# Nanobody variants against a Xanthomonadaceae XRE-family regulator

The target was a transcriptional regulator with an XRE-family HTH domain, from Xanthomonadaceae.

Target sequence: MEDMAARIRIARLRAEMTQSQLAGRIGVTRSAVANWEISTRPKPNVANLVSIAIETNVSFEWLALGRGDIELKV

Starting nanobody (VHH), numbered sequentially along the chain: QVQLAETGGGLVQPGGARTLSCAASESIVERYAWGWYRQAPGKPRELVAEILASGKTNYGDSLKGRFTISRDNAANTVNLQMNNLAPEDTALYYCNALYYSRRRIYDYWGQGTQVTVSS

The predicted pose of the binder on its target:
Amino acid sequence: MEDMAARIRIARLRAEMTQSQLAGRIGVTRSAVANWEISTRPKPNVANLVSIAIETNVSFEWLALGRGDIELKV
Amino acid sequence: QVQLAETGGGLVQPGGARTLSCAASESIVERYAWGWYRQAPGKPRELVAEILASGKTNYGDSLKGRFTISRDNAANTVNLQMNNLAPEDTALYYCNALYYSRRRIYDYWGQGTQVTVSS
Repeated sequence: MEDMAARIRIARLRAEMTQSQLAGRIGVTRSAVANWEISTRPKPNVANLVSIAIETNVSFEWLALGRGDIELKV
Repeated sequence: QVQLAETGGGLVQPGGARTLSCAASESIVERYAWGWYRQAPGKPRELVAEILASGKTNYGDSLKGRFTISRDNAANTVNLQMNNLAPEDTALYYCNALYYSRRRIYDYWGQGTQVTVSS
């Protein structure tokens, strides 16, 4: 499964964060993060996707669209 | 393709304990994040516990203190110890293994094992 929910979970796990830790970093509830990681639940808005990408150090294009590399260029 | 097999489900009395085990069909390196999810009828699937590749553990909010996840890399298994079970813990419990390398996602799920806590 390679939808956005899976990519959000991958980004969090690569950053070695719990759902509570990510939620705290971006200013949302843990429940919001948990729901974003389930394919049948609402997706994050653009502002939250940007925050996820920043806090987990992944490409926004990859996170939002599944295109390109997950890692940012150095 | 990795296949995951859950065992240990069944009927348990309130206050009881149960250990679920998940075995992989192939040797899986410590690079995988392992998790247990559950789904009760009419509810969305929710994270119960996960153990990251580093060994760090993450638990659902309502479950901490009662459930413990552990990993046995030699046996290629992941276990979920559940204590003080209540009727609200009744659900189908799924094992999950997730790994990402470059552009490839390896996301495997078991068929689930039913845990039923009598009321």

All structures and changes in binding described here were computed, not measured.

## 1. Tyr100→Trp

Introducing Tyr100→Trp into the binder increased its predicted affinity, and this variant became the baseline for further edits. In CDR3, the tyrosine had rested against target Ile10 and Ile70. Tryptophan kept both contacts and also reached target Leu13 and Arg14, so its larger ring probably covered more of the helix's nonpolar surface. Binder Arg102 also gained a salt bridge to target Asp69.

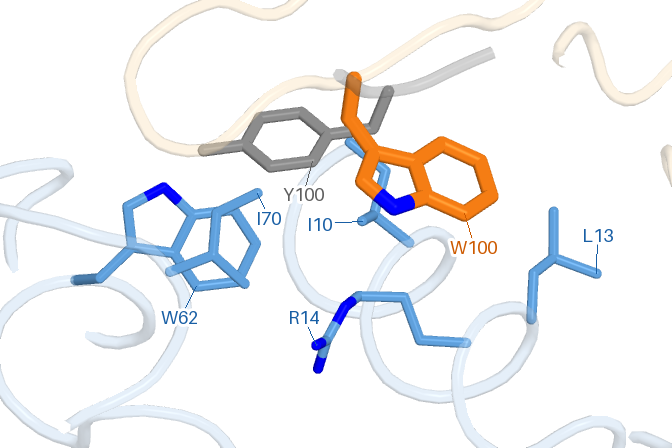
Tyr100→Trp, with the old side chain in gray, the new one in orange, and target Ile10, Leu13, Arg14, Trp62 and Ile70 in blue. Each close-up shows one of several predicted models, with close polar atoms joined by dashes; only those that persist from model to model count as bonds in the text.

## 2. Ala33→Lys/Ser54→Lys

By the model's reckoning, Ala33→Lys/Ser54→Lys made a much weaker binder than the baseline. Lys33 in CDR1 pressed against target Leu13, which alanine had only grazed, while binder Leu52 lost its hold there. Lys54 in CDR2 gave up serine's faint contact with target Glu16. Crowding a charged residue against Leu13 may have been costly, though neither edit was tested alone.

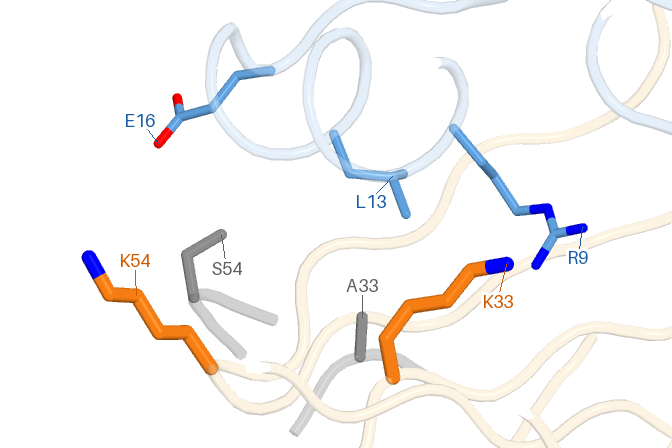
Ala33→Lys/Ser54→Lys with target Arg9, Leu13 and Glu16.

## 3. Lys56→Leu/Asp107→Phe

The Lys56→Leu/Asp107→Phe variant was predicted to bind far worse than the baseline. Leu56 in CDR2 lay against target Thr18 but could not replace lysine's hydrogen bond to the target Glu16 backbone. In CDR3, Asp107 had skimmed target Ala6, whereas phenylalanine met target Glu2. Both edits put hydrophobic groups beside polar residues, a plausible penalty, and binder Arg102 lost its salt bridge to target Asp69.

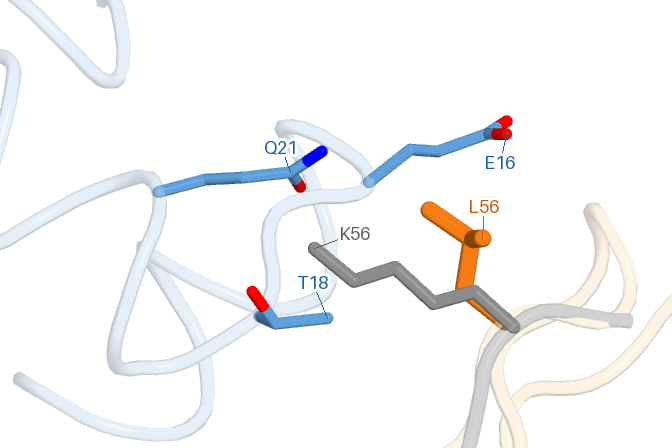
Lys56→Leu with target Glu16, Thr18 and Gln21, the old binder superimposed on the new pose.

## 4. Gly35→Pro/Leu52→Phe/Ser54→Arg

Introducing Gly35→Pro/Leu52→Phe/Ser54→Arg sharply decreased the computed affinity. In CDR2, Phe52 added target Met17 to leucine's contacts with Leu13 and Glu16, and Arg54 formed a salt bridge with that glutamate. Pro35, like glycine, hardly reached target Arg9. Although binder Asp61 lost its packing against target Arg30, the contacts did not explain so large a drop. Proline may have strained the strand at the end of CDR1.

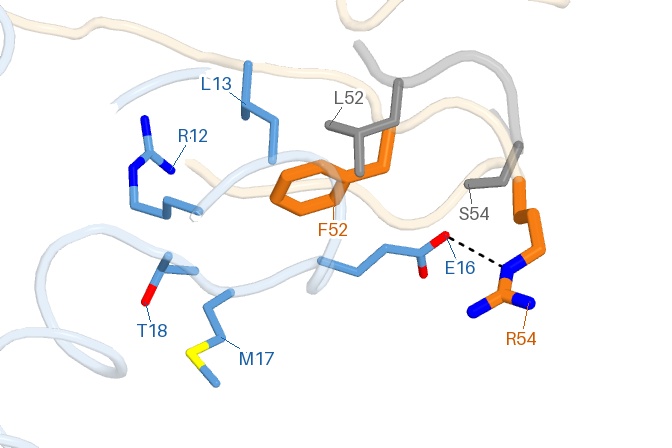
Leu52→Phe/Ser54→Arg with target Arg12, Leu13, Glu16, Met17 and Thr18.

## 5. Lys56→Arg/Ile105→Val

The model rated Lys56→Arg/Ile105→Val a stronger binder than the baseline, and both edits were carried forward. Arg56 kept the hydrogen bond to the target Glu16 backbone and added a salt bridge to its side chain. Val105 in CDR3 sat against target Ile10, as isoleucine had. The new charge pair could account for the gain, but the two edits were not separated.

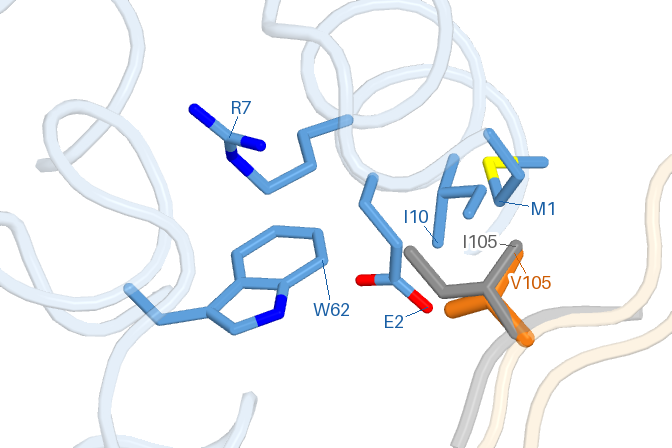
Ile105→Val with target Met1, Glu2, Arg7, Ile10 and Trp62.

## 6. Arg102→Tyr

The Arg102→Tyr variant was predicted to bind about as well as the baseline and was not kept. Tyrosine lost arginine's packing against target Asp69, but this CDR3 position retained its hydrogen bond to target Ile70. That bond joined the two backbones, which may explain why the side chain could change.

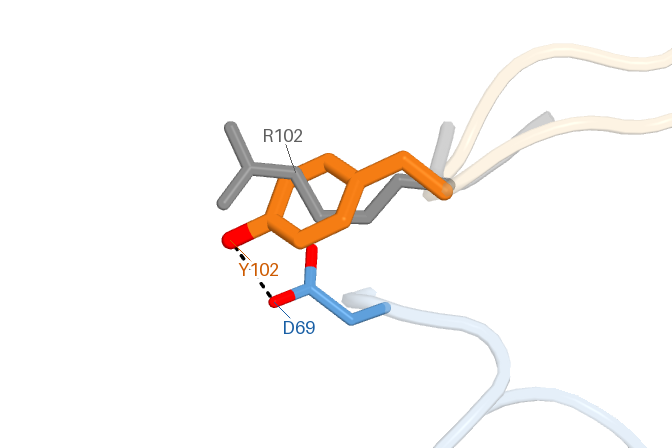
Arg102→Tyr with target Asp69.

## 7. Tyr106→Ser/Asp107→Pro

Introducing Tyr106→Ser/Asp107→Pro greatly decreased the modelled affinity. Position 106 had no lasting target contact before or after, and proline lost aspartate's light touch on target Ala6. The larger changes lay elsewhere: binder Tyr37, Leu98 and Trp100 came away from target Ile38, Arg9 and Ile10, respectively. Proline's restricted backbone may have reshaped CDR3.

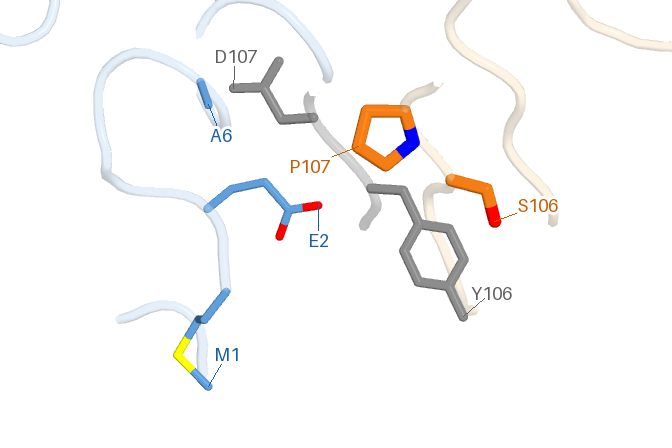
Tyr106→Ser/Asp107→Pro with target Met1, Glu2 and Ala6.

## 8. Tyr106→Ala

By the model's reckoning, Tyr106→Ala was about as good a binder as the baseline, which stayed in place. Neither side chain engaged the target steadily. Since the ring appeared dispensable, Asp107→Pro became the likelier cause of the drop in variant 7.

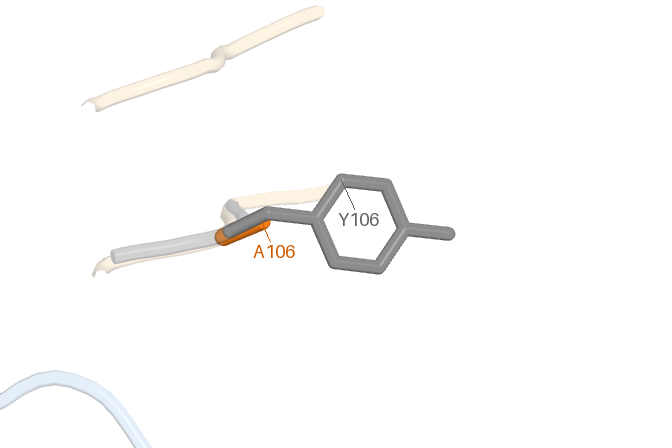
Tyr106→Ala, with no target residue near enough to draw.

## 9. Gly35→Ile

The Gly35→Ile variant roughly matched the baseline in predicted binding and was not adopted. Isoleucine brushed target Leu13 as well as Arg9, which glycine had also grazed. Around it, target Arg9 exchanged its salt bridge with binder Glu50 for one with binder Asp107. Gains and losses may have balanced.

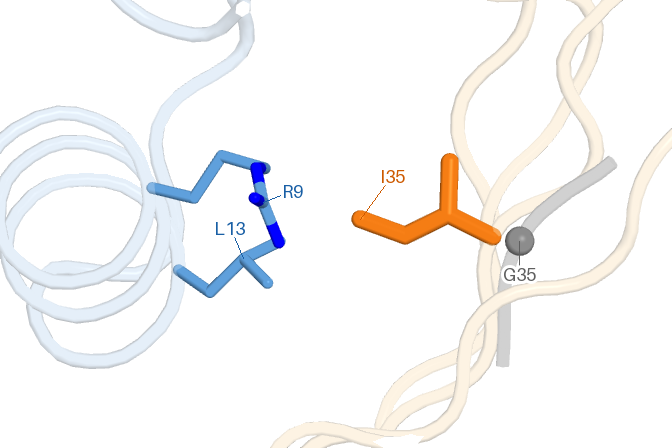
Gly35→Ile with target Arg9 and Leu13.

## 10. Gly35→Tyr/Trp100→Met/Arg102→Phe

Introducing Gly35→Tyr/Trp100→Met/Arg102→Phe severely decreased the predicted affinity. The binder could not be placed reliably, so its new contacts were unknown. Possible causes included crowding by tyrosine near target Arg9 and removal of the tryptophan ring that had covered target Ile10, Leu13, Arg14 and Ile70.

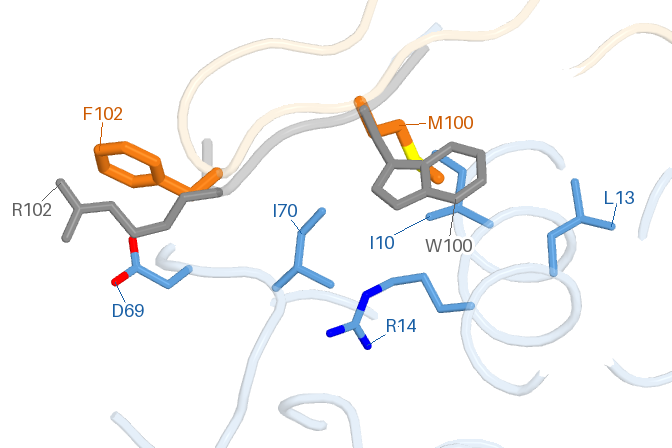
Trp100→Met/Arg102→Phe superimposed on the earlier design's pose, with target Ile10, Leu13, Arg14, Asp69 and Ile70.

## 11. Asn96→Ser/Leu98→Val

The model judged Asn96→Ser/Leu98→Val a weaker binder than the baseline. Both shortened CDR3 side chains withdrew from target Arg9: Ser96 lost asparagine's hydrogen bond, and Val98 kept only leucine's contact with target Ile10. Binder Tyr37 also let go of that arginine, while binder Asp107 gained a salt bridge to it. A looser fit around target Arg9 was a possible cause.

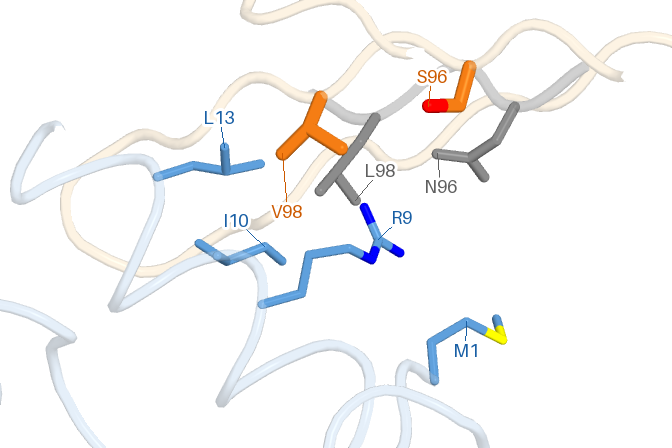
Asn96→Ser/Leu98→Val with target Met1, Arg9, Ile10 and Leu13.

## 12. Val105→Asp

The Val105→Asp variant was expected to bind worse than the baseline. Aspartate still met target Ile10 and also reached Met1, but a carboxylate is costly to bury against nonpolar side chains. That mismatch may have shifted CDR3, since binder Trp100 lost target Ile70, and binder Arg102 lost both its packing against target Asp69 and its backbone bond to Ile70.

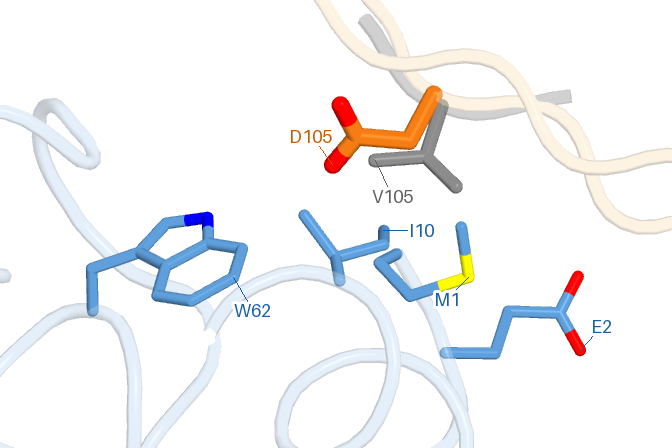
Val105→Asp with target Met1, Glu2, Ile10 and Trp62.

## 13. Glu50→Asp/Tyr106→Trp

Introducing Glu50→Asp/Tyr106→Trp steeply decreased the computed affinity. Glu50 in CDR2 had formed salt bridges with target Arg9 and Arg12, whereas the shorter aspartate reached only Arg12. Trp106, like tyrosine, made no stable target contact. The lost reach at position 50 seemed the likelier cause, although an indirect effect of tryptophan was not excluded.

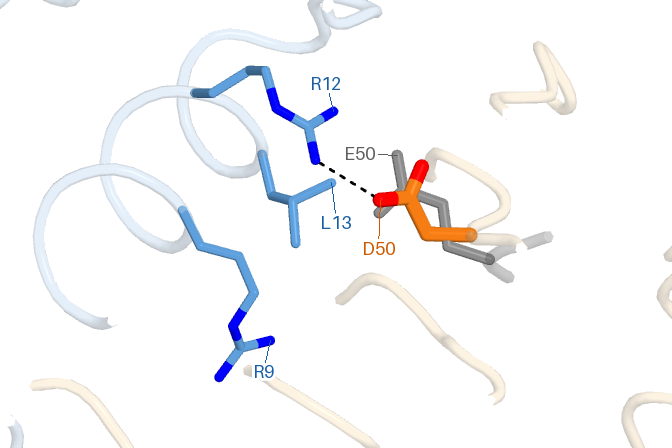
Glu50→Asp with target Arg9, Arg12 and Leu13.

## 14. Leu52→Phe/Arg56→Lys/Leu98→Ala

By the model's reckoning, Leu52→Phe/Arg56→Lys/Leu98→Ala was a far stronger binder, and it became the baseline. Where Leu52 had contacted only target Leu13, phenylalanine extended over Glu16, Met17 and Thr18 as well. The restored Lys56 scarcely reached target Glu16, but binder Ser54 gained hydrogen bonds to it. Ala98 kept only glancing contacts with target Arg9, Ile10 and Leu13, and binder Tyr37 parted from Arg9.

Broader packing by CDR2 may have outweighed those losses, perhaps with room provided by Ala98. Phe52 could not be credited alone, since it had also appeared in variant 4, with the opposite outcome.

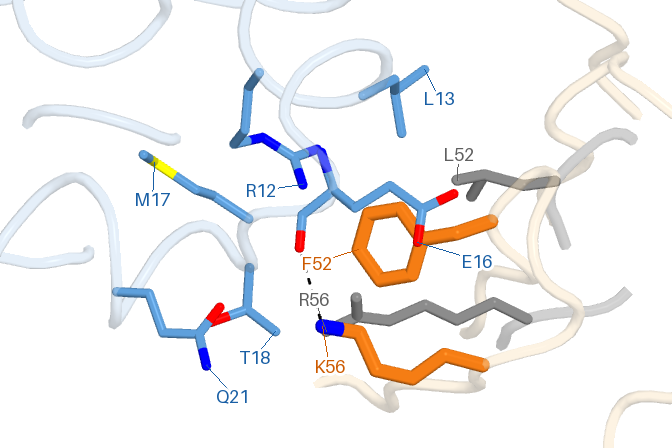
Leu52→Phe/Arg56→Lys with target Arg12, Leu13, Glu16, Met17, Thr18 and Gln21.

## 15. Glu50→Lys/Ser101→Thr

The Glu50→Lys/Ser101→Thr variant was predicted to be a far worse binder than the baseline, and the model found no dependable placement for it. Glu50 had paired with target Arg12, so lysine probably turned attraction into repulsion. The conservative change at Ser101, which had only grazed target Ile70, seemed less likely to matter.

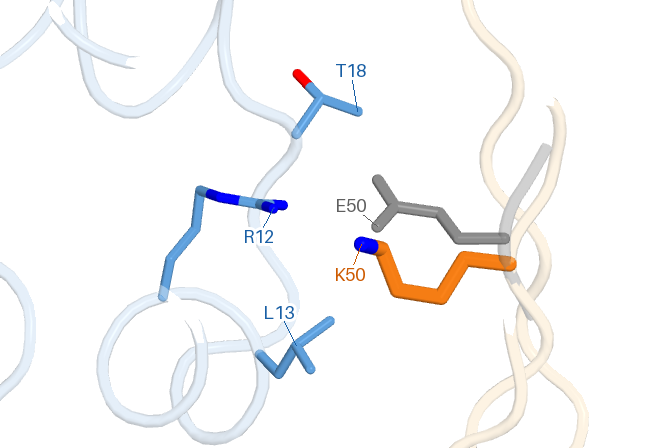
Glu50→Lys with target Arg12, Leu13 and Thr18.

## 16. Ala53→Leu/Ser54→Gly

Introducing Ala53→Leu/Ser54→Gly left the predicted affinity essentially unchanged, and the baseline was retained. Leu53 in CDR2 remained as marginal to target Glu16 as alanine had been. Gly54 lost serine's side-chain hydrogen bond to that glutamate but kept the backbone one, which may have been enough.

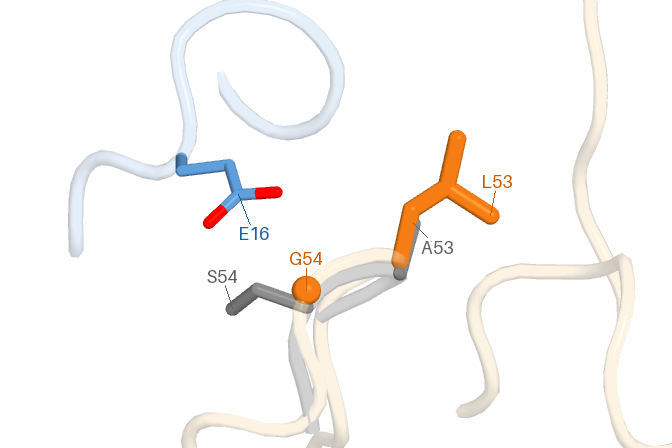
Ala53→Leu/Ser54→Gly with target Glu16.

## Final design and the target's preferences

Variant 14 was the best design, predicted to bind far better than the starting nanobody and with a confidently modelled interface. Its net edits were Leu52→Phe/Leu98→Ala/Tyr100→Trp/Ile105→Val.

Final sequence: QVQLAETGGGLVQPGGARTLSCAASESIVERYAWGWYRQAPGKPRELVAEIFASGKTNYGDSLKGRFTISRDNAANTVNLQMNNLAPEDTALYYCNAAYWSRRRVYDYWGQGTQVTVSS

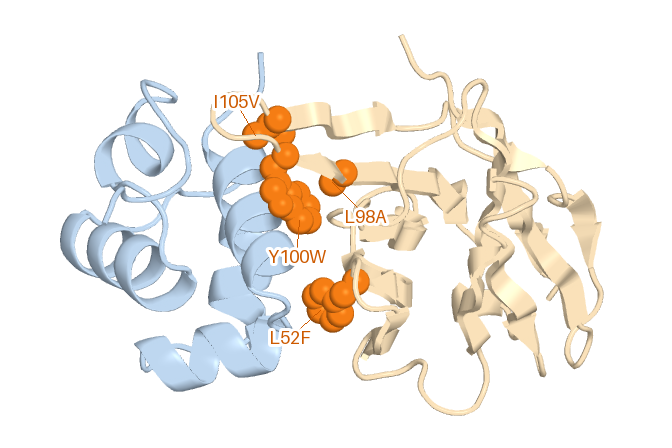
The final complex, with the target in pale blue, the binder in pale orange and the side chains that differ from the start as orange spheres.

The predictions favored nonpolar cover for the target helix carrying Ile10 and Leu13. On the binder, that meant tryptophan at 100, the only gain isolated by a single edit, an aliphatic residue such as valine at 105, and phenylalanine at 52 in the company of Ala98 and Lys56.

Around that patch, they favored complementary polar groups. Binder Glu50 paired with target Arg12, binder Asn96 and Asp107 with target Arg9, and framework Asp61 with target Arg30. Binder Arg102 and Arg103 faced target Asp69. Backbone hydrogen bonds from binder positions 54 and 102 held target Glu16 and Ile70, and both positions tolerated some side-chain change, as did 106.

The predictions argued against aspartate at binder position 105. Less directly, because these edits came in combinations, they also disfavored shortening Glu50 or reversing its charge, shortening Asn96, placing lysine at 33 or long basic residues at 54, and putting proline at 35 or 107.